# Tuning a nanobody against a methyltransferase domain protein

Our target is a methyltransferase type 11 domain-containing protein from Hyphomicrobiales.

Target sequence: MGINLEFVATLAEMRSQLPGKATVIELGAQDVSADPFAVAKLLAGFGFENSGPINTAAELYRRSGFSGYDAIDINGGSENVHTFDLNHDLTSTYGFTRTFDLVTNLGTLEHCFDQASGFRNMHRLTKTGGIMIHCLPSQGLVNHAFYNYHPRLIAELAKANGYEISYVFLTADFTPKRVPYTIENFQLHDGRDVLFYAVMRKANEADFKNPSDSMFTDQENVMAGEYRPYVKAPWSNIRTDGN

Starting nanobody, numbered sequentially: QVQLQESGGGLVQAGGSLRLSCAASGNIDDIFINGWYRQAPGKERELVASISDLGFEFYADSVKGRFTISRDNAKNTVYLQMNSLKPEDTAVYYCAAFQFVPFIGGGWYEDLELYWGQGTQVTVSS

Predicted starting complex, target first:
């Protein structure tokens, strides 16, 4: 998925909510997937100095005022790019105990088979008061990864862990137009390639808790709509004699 | 193409207020950022305030707390409310729009076009 213009705008919008000496870790080392001069111009539209094109993730974060940049990638092996498998607990498997003010997941955890491990690792990597930014496939994206995610997962993760959701938006067909998430906007994009972005703050020191689907308590889940069963019939009418 | 037209400039005494307007027309889909810039004589153009497509606002330190940017999507118009004006606010004010432009056929799929209005003079007397 890479670093694109909608992510750069999202980063710039959230930057002032982070400390002046903020650190970042990427889940999956990201390439810049927009014109490097356009990245710099967009960042300048949020008041950052334009001192030339931005060609790498490290350059983006440095130009955005971050004091430290790390990434986790299966193809890592440099000092700042760690070769970790997110299917495993990073502390017990790799002795990795560092935490960060910003943790990004831009097209990475959908490739991780053990989803609970992936989200727990992201939780642990995030400082209390830190920000998590996801960009995840939701509709379409045929043959991209193991998982597409309903944005309701974000609400359930936040409920279970006390995360504060700043905002959620959708993009369709790899265009940068940011459409705020509502169940209606999600339905209007049916049949398209849909990514969602979620920005959340880790608000407390508690250990990671696996979410439960709270579908039937809809008053507290703004990302839920009316429950949709798989099918109305006919296999709902198929019966086996209870032997 | 995007066309931007500023209005609302003029002469005002220090401590006074002005409201600038920027009407957008043409192909205005996919505007990512609207902004207000200013240029005083002998100085470079500087960002004053901007507002993103999701409504996030940025303000230069020199105007924070005194100026407010807003957008009316139904009218395709961006406003700059300028309060507690100082003589150092004297400048030509320009509105700007950053538009997403699909970049097909290269190694990058996203680019930006930046559009400017003609400018409106704001003069703050002592």
């Amino acid at each position: 998925m890479g670093i694109n213009l909608e992510f750069v705008a999202t980063l710039a919008e959230m930057r002032s909510q982070l400390p002046g000496k903020a650190t970042v870790i990427e889940l999956g080392a990201q390439d810049v997937s927009a014109d490097p001069f356009a990245v710099a111009k967009l960042l300048a539209g949020f008041g950052f100095e334009n001192s030339g094109p931005i060609n790498t993730a490290a350059e983006l974060y440095r130009r955005s005022g971050f004091s430290g940049y790390d990434a986790i990638d299966i193809n890592g092996g440099s000092e700042n790019v760690h070769t970790f498998d997110l299917n495993h607990d990073l502390t017990s498997t790799y002795g990795f105990t560092r935490t960060f003010d910003l943790v990004t997941n831009l097209g990475t955890l959908e490739h991780c088979f053990d989803q609970a491990s992936g989200f727990r690792n992201m939780h642990r990597l995030t400082k209390t008061g830190g920000i998590m930014i996801h960009c995840l496939p939701s509709q379409g994206l045929v043959n991209h990864a193991f998982y597409n995610y309903h944005p309701r997962l974000i609400a359930e993760l936040a409920k279970a862990n006390g995360y504060e959701i700043s905002y959620v938006f959708l993009t369709a067909d790899f265009t940068p137009k940011r459409v705020p998430y509502t169940i209606e906007n999600f339905q209007l994009h049916d049949g398209r390639d849909v990514l969602f972005y979620a920005v959340m703050r880790k608000a407390n020191e508690a250990d990671f808790k696996n979410p439960s689907d709270s579908m039937f308590t809809d008053q507290e889940n703004v990302m839920a709509g009316e429950y949709r069963p798989y099918v109305k019939a006919p296999w709902s009418n198929i019966r086996t004699d209870g032997n | 193409q995007v066309q931007l037209q500023e209005s609302g400039g003029g002469l005002v005494q220090a401590g006074g207020s002005l409201r600038l307007s920027c009407a957008a027309s043409g192909n205005i889909d996919d505007i990512f950022i609207n902004g207000w810039y200013r240029q005083a004589p002998g100085k470079e153009r500087e960002l004053v305030a901007s507002i993103s497509d999701l409504g996030f606002e940025f303000y230069a330190d020199s105007v924070k707390g005194r100026f407010t940017i807003s957008r009316d999507n139904a009218k395709n118009t961006v406003y700059l409310q300028m309060n507690s004006l100082k003589p150092e606010d004297t400048a030509v004010y320009y509105c700007a729009a950053f538009q997403f432009v699909p970049f097909i056929g290269g190694g990058w799929y996203e680019d930006l076009e930046l559009y400017w209005g003609q400018g409106t003079q704001v003069t703050v007397s002592s």

Every structure and change in binding we discuss is a prediction rather than a measurement.

## Trial 1

We begin with Ile33Leu in CDR1, plus Tyr109Arg and Glu110Gln in CDR3. Ile33 rests against target Leu42, Gly45 and Phe46, Tyr109 grazes target Ser33, and Glu110 lies along target Asn4 and Leu5, near the target's acidic Glu6.

The variant is expected to be a stronger binder and becomes the incumbent. Leu33 loses target Leu42, Arg109 meets target Ala34 and Asp35, and Gln110 adds hydrogen bonds to target Glu6 and the Phe174 backbone. Replacing charge repulsion with hydrogen bonding plausibly helps, though we cannot separate the three substitutions.

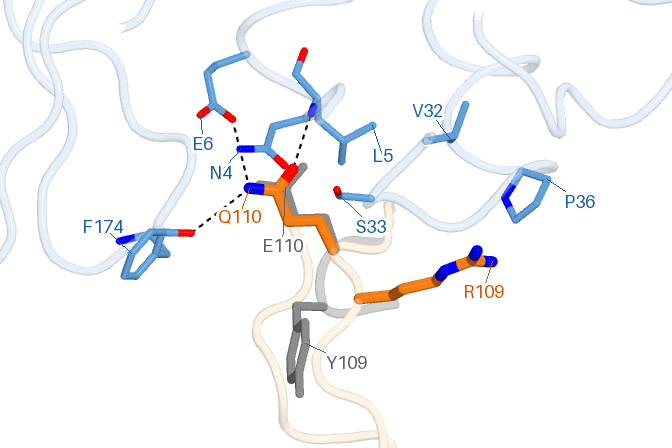
Glu110Gln and Tyr109Arg near target Leu5, Glu6 and Phe174, with old side chains gray, new ones orange and target residues blue. The close-ups each come from a single predicted structure, whose polar contacts are dashed; a bond that most other predictions lack is treated as absent in the text.

## Trial 2

Next, Leu33Tyr joins Asp53Trp and Phe56Val in CDR2. Leu33 touches target Gly45 and Phe46, Asp53 forms a salt bridge with target Arg178, and Phe56 leans on target Glu13 and Tyr167.

This design scores far below the incumbent. Tyr33 gains a hydrogen bond and Trp53 covers target Phe169, Arg178 and Pro180, but these apparently cannot repay the lost salt bridge and Val56's failure to reach target Tyr167.

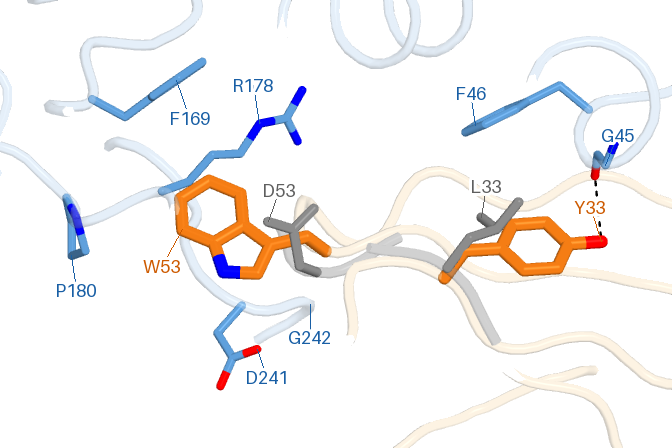
Asp53Trp and Leu33Tyr beside target Gly45, Phe46, Phe169 and Arg178.

## Trial 3

Now consider Phe58Tyr alone, where a CDR2 ring lies against target Phe46 and Gly47.

Predicted binding is essentially unchanged, so we keep phenylalanine. Tyrosine makes the same contacts, and its hydroxyl seems to add nothing.

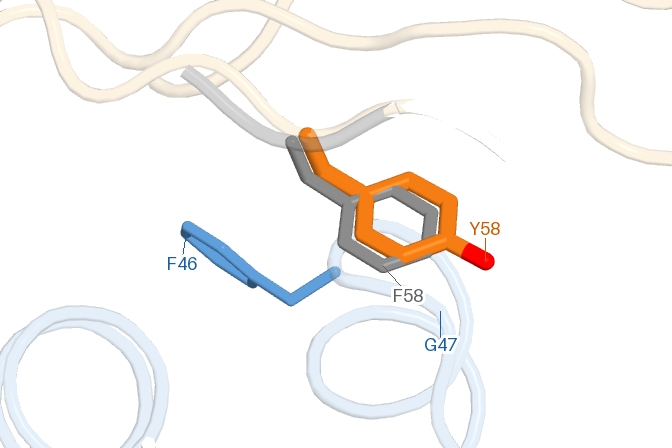
Phe58Tyr with target Phe46 and Gly47.

## Trial 4

Here we combine Asp30Asn in CDR1 with Pro102Ile and Leu114Asp in CDR3. Asp30 brushes target Lys177, while the other two make no lasting contact.

Together they are predicted to boost binding, and all three carry forward. Asn30 remains peripheral, Ile102 reaches target Thr175, and Asp114 forms a salt bridge with target Lys41, which binder Phe98 and the binder's Leu112 backbone now engage too. The gain probably comes from recruiting idle positions.

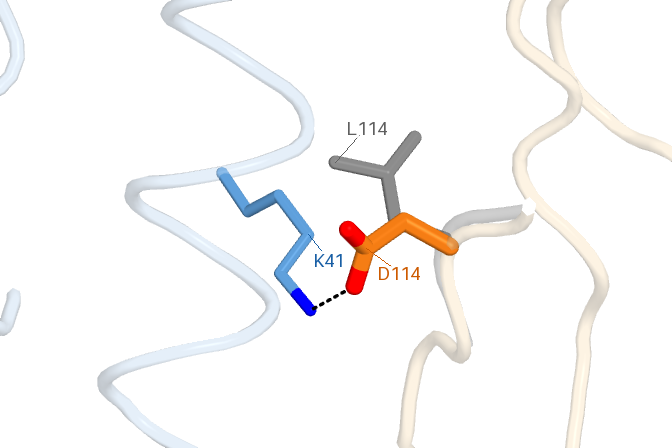
Leu114Asp beside target Lys41.

## Trial 5

Phe58Asp replaces the ring touching target Phe46 and Gly47 with a small acid.

It scores level with the incumbent, which stays. Asp58 hardly reaches the target, and binder Ser50 loses its hydrogen bond to the target's Gly45 backbone. Binder Tyr37 bonds there instead, perhaps compensating.

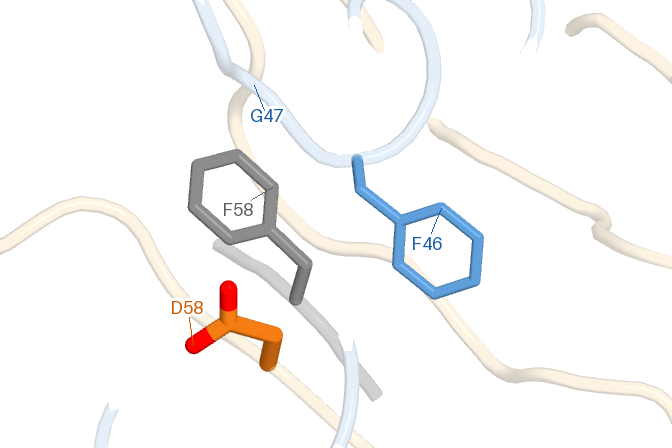
Phe58Asp with target Phe46 and Gly47.

## Trial 6

We try Leu33Phe, Ile102Val and Asp114Ile. Leu33 contacts target Gly45 and Phe46, Ile102 touches target Thr175, and Asp114 pairs with target Lys41.

The result is expected to be a weaker binder. Val102 keeps its contact, but Ile114 cannot form the salt bridge, Phe33 loses target Gly45, and binder Phe32 leaves target Leu5, Glu6 and Pro176. Either the missing charge or crowding in CDR1 could be responsible.

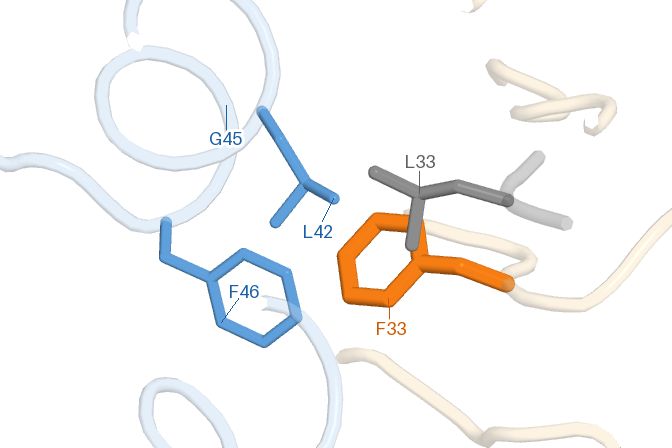
Leu33Phe near target Leu42, Gly45 and Phe46.

## Trial 7

Now come Leu54Glu in CDR2, and Phe100Ile and Leu112Val in CDR3. Leu54 touches target Tyr167 and Arg178, Phe100 covers target Thr175 and Pro176, and Leu112 nestles against the target helix at Ala38, Lys41 and Leu42.

The combination scores below the incumbent. Glu54 sits against the target's like-charged Glu13, Ile100 trades target Thr175 for Leu5, and Val112 falls short of target Leu42. Repulsion and thinner hydrophobic packing are both plausible causes.

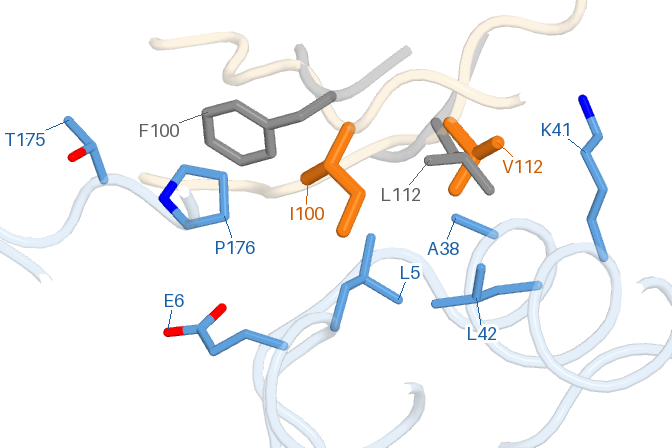
Leu112Val and Phe100Ile among target Leu5, Ala38, Leu42 and Pro176.

## Trial 8

Ser52His, Asp53Gln and Phe58Tyr all fall in CDR2. Ser52 hydrogen-bonds to target Glu13, Asp53 pairs with target Arg178, and Phe58 touches target Phe46 and Gly47.

They are predicted to diminish binding sharply. His52 bonds to target Glu13 and Arg178, but Gln53 only skims that arginine. Since Phe58Tyr was neutral alone, we suspect the lost salt bridge or histidine's bulk.

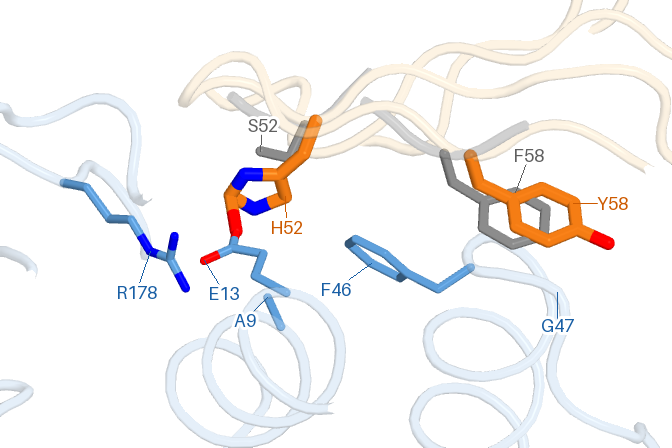
Ser52His and Phe58Tyr with target Glu13, Phe46 and Arg178.

## Trial 9

Take Phe58Val, Arg109Leu and Asp114Glu. Phe58 lies on target Phe46 and Gly47, while in this incumbent Arg109 and Asp114 form salt bridges with target Asp35 and Lys41, respectively.

Predicted binding holds steady, and the incumbent remains. Both bridges disappear and Val58 makes little contact, although binder Tyr37 again bonds to target Gly45. These bridges may be worth little, as is common for charge pairs exposed to water.

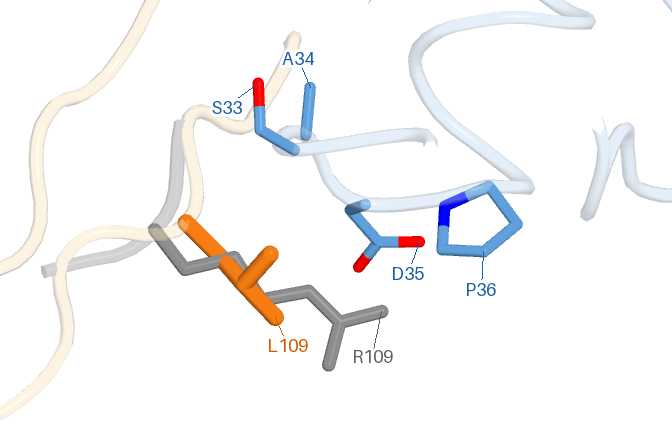
Arg109Leu near target Ala34 and Asp35.

## Trial 10

We change three CDR3 neighbors with Arg109Leu, Gln110Thr and Asp111Ile. Arg109 and Asp111 both contact target Asp35, and Gln110 hydrogen-bonds to target Leu5, Glu6, Asp35 and Phe174.

The design scores about even with the incumbent and is set aside. Of those hydrogen bonds, Thr110 keeps only the backbone link to target Asp35, a residue that Leu109 and Ile111 both touch. Removing Asp111's repulsion may offset the losses.

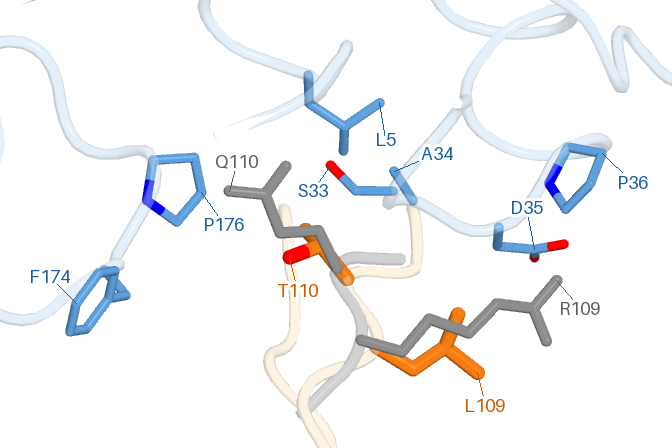
Gln110Thr and Arg109Leu with target Leu5, Asp35 and Phe174.

## Trial 11

Next are Phe56Val, Gln110Asp and Asp114Tyr. Phe56 contacts target Glu13 and Tyr167, Gln110 holds its hydrogen-bond network, and Asp114 pairs with target Lys41.

This is expected to be a much weaker binder. Val56 loses target Tyr167, Tyr114 loses the salt bridge, and Asp110 gives up the network while putting negative charge beside target Glu6. Given trial 9, positions 56 and 110 are the likelier causes.

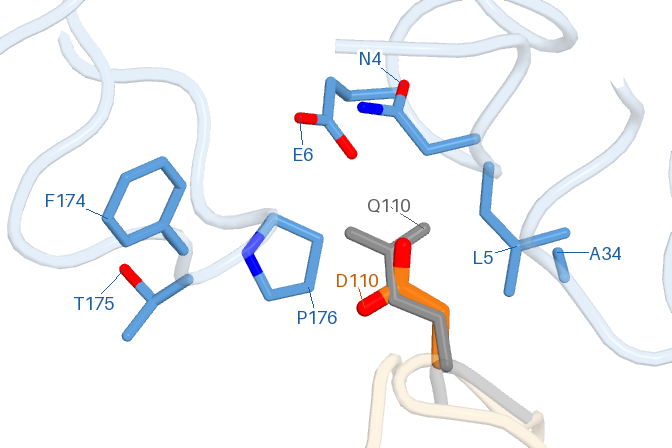
Gln110Asp near target Leu5, Glu6 and Phe174.

## Trial 12

What about Phe56Asn, Gln110Tyr and Leu112Arg? Phe56 reaches target Tyr167, Gln110 bonds to target Glu6 and nearby backbone, and Leu112 touches target Ala38, Lys41 and Leu42.

The variant scores far below the incumbent. Asn56 bonds to target Glu13 but misses Tyr167, Tyr110 makes no hydrogen bonds to the target, and Arg112 retains only the target's like-charged Lys41. Disturbing three patches together probably explains the size of the drop.

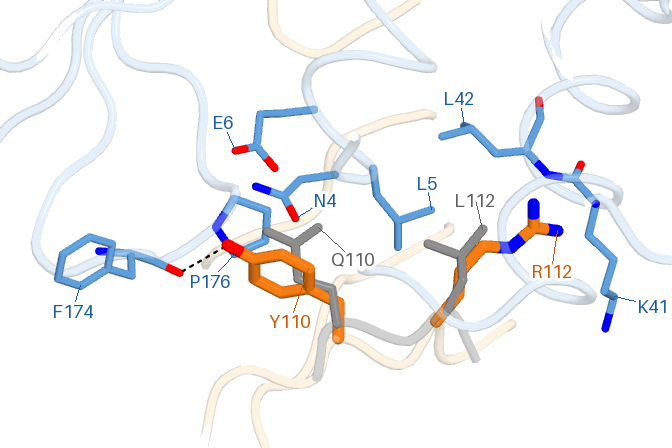
Gln110Tyr and Leu112Arg among target Leu5, Glu6, Lys41 and Leu42.

## Trial 13

Ile102Asn makes the side chain touching target Thr175 polar.

Predicted binding stays about the same, and we keep isoleucine. Asn102 still touches that threonine, suggesting that this contact need not be hydrophobic.

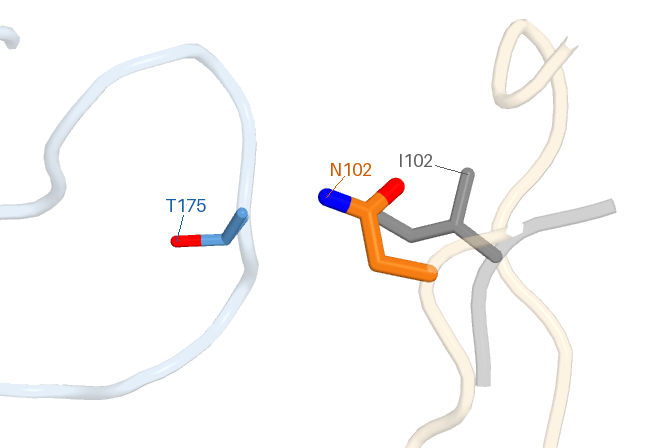
Ile102Asn beside target Thr175.

## Trial 14

Asp53Gly removes an acid that lies near target Glu13 and pairs with target Arg178.

The substitution is predicted to diminish binding. The salt bridge vanishes, and binder Phe32 loses target Leu5, Glu6 and Pro176. Aspartate's attraction apparently outweighs its repulsion, though glycine may also loosen the loop.

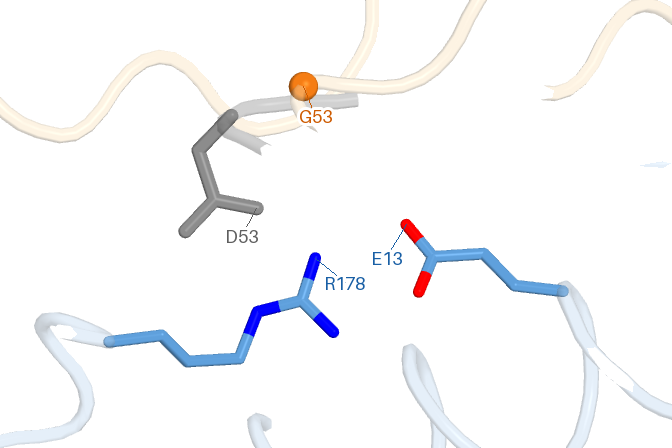
Asp53Gly with target Glu13 and Arg178.

## Trial 15

In CDR1, Phe32Met replaces a ring contacting target Leu5, Glu6, Leu42 and Pro176.

It scores above the incumbent and takes its place. Met32 keeps the three nonpolar partners and no longer touches target Glu6. A flexible chain may fit this hydrophobic patch more comfortably than a rigid ring.

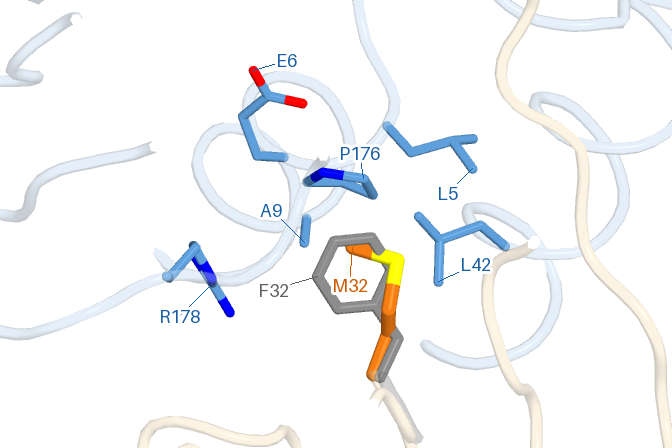
Phe32Met among target Leu5, Glu6, Leu42 and Pro176.

## Trial 16

We try smaller side chains with Leu54Val, Phe58Val and Leu112Thr. Leu54 touches target Tyr167 and Arg178, Phe58 meets target Phe46 and Gly47, and Leu112 contacts target Leu5, Ala38, Lys41 and Leu42.

This design is expected to be a weaker binder. Val54 keeps its partners and Val58 withdraws, while Thr112 loses target Leu5 and Leu42, and binder Phe56 loses target Tyr167. Because Val58 was tolerated earlier, those last two changes seem the likelier explanation.

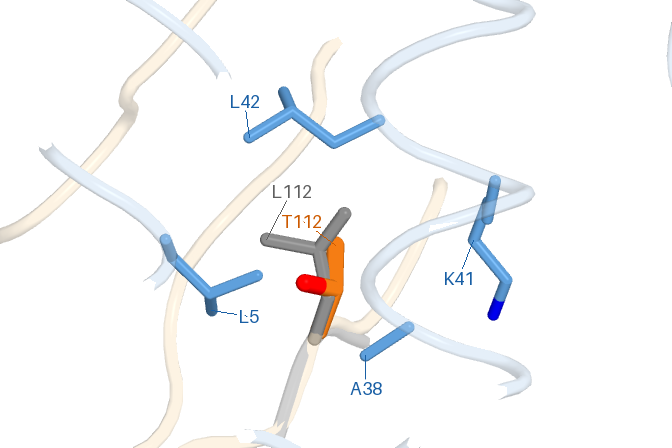
Leu112Thr with target Leu5, Ala38, Lys41 and Leu42.

## Trial 17

Arg109Asn shortens a side chain now resting on target Ala34 and Asp35.

It scores on a par with the incumbent, so arginine stays. Asn109 merely grazes target Ser33 and Phe174, again suggesting that this position contributes little.

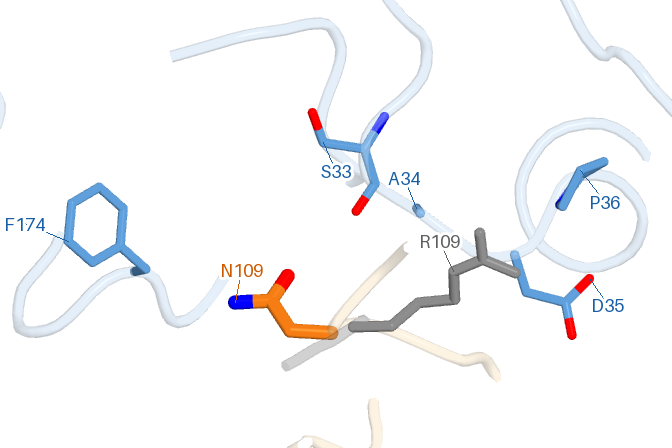
Arg109Asn near target Ser33, Asp35 and Phe174.

## What this target wants

Our best design comes from trial 15 and carries Asp30Asn, Phe32Met, Ile33Leu, Pro102Ile, Tyr109Arg, Glu110Gln and Leu114Asp. Its interface is confidently modelled, and it is expected to be a much stronger binder than the start.

Final sequence: QVQLQESGGGLVQAGGSLRLSCAASGNIDNIMLNGWYRQAPGKERELVASISDLGFEFYADSVKGRFTISRDNAKNTVYLQMNSLKPEDTAVYYCAAFQFVIFIGGGWRQDLEDYWGQGTQVTVSS

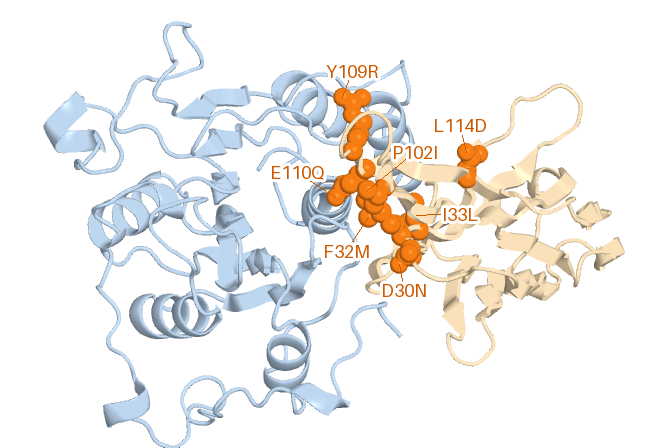
The final complex, with the target pale blue, the binder pale orange and side chains that differ from the start as orange spheres.

The predictions favor hydrophobic cover for target Leu5 and Leu42, supplied by binder Met32 and Leu112. In CDR2, they favor a small Ser52 bonding to target Glu13, an acidic Asp53 facing target Arg178, and nonpolar Leu54 and aromatic Phe56 against target Tyr167. At binder position 110, they favor a neutral residue that preserves the backbone bond to target Asp35, as glutamine and threonine do. Among these preferences, only positions 32 and 53 rest on single substitutions.

Binder positions 58, 102 and 109 tolerate variety, and Asp114's salt bridge appears dispensable. The predictions disfavor removing Asp53 and, less certainly, placing acids at binder positions 54 or 110, putting rings at 33, or shortening the side chains at 56 and 112.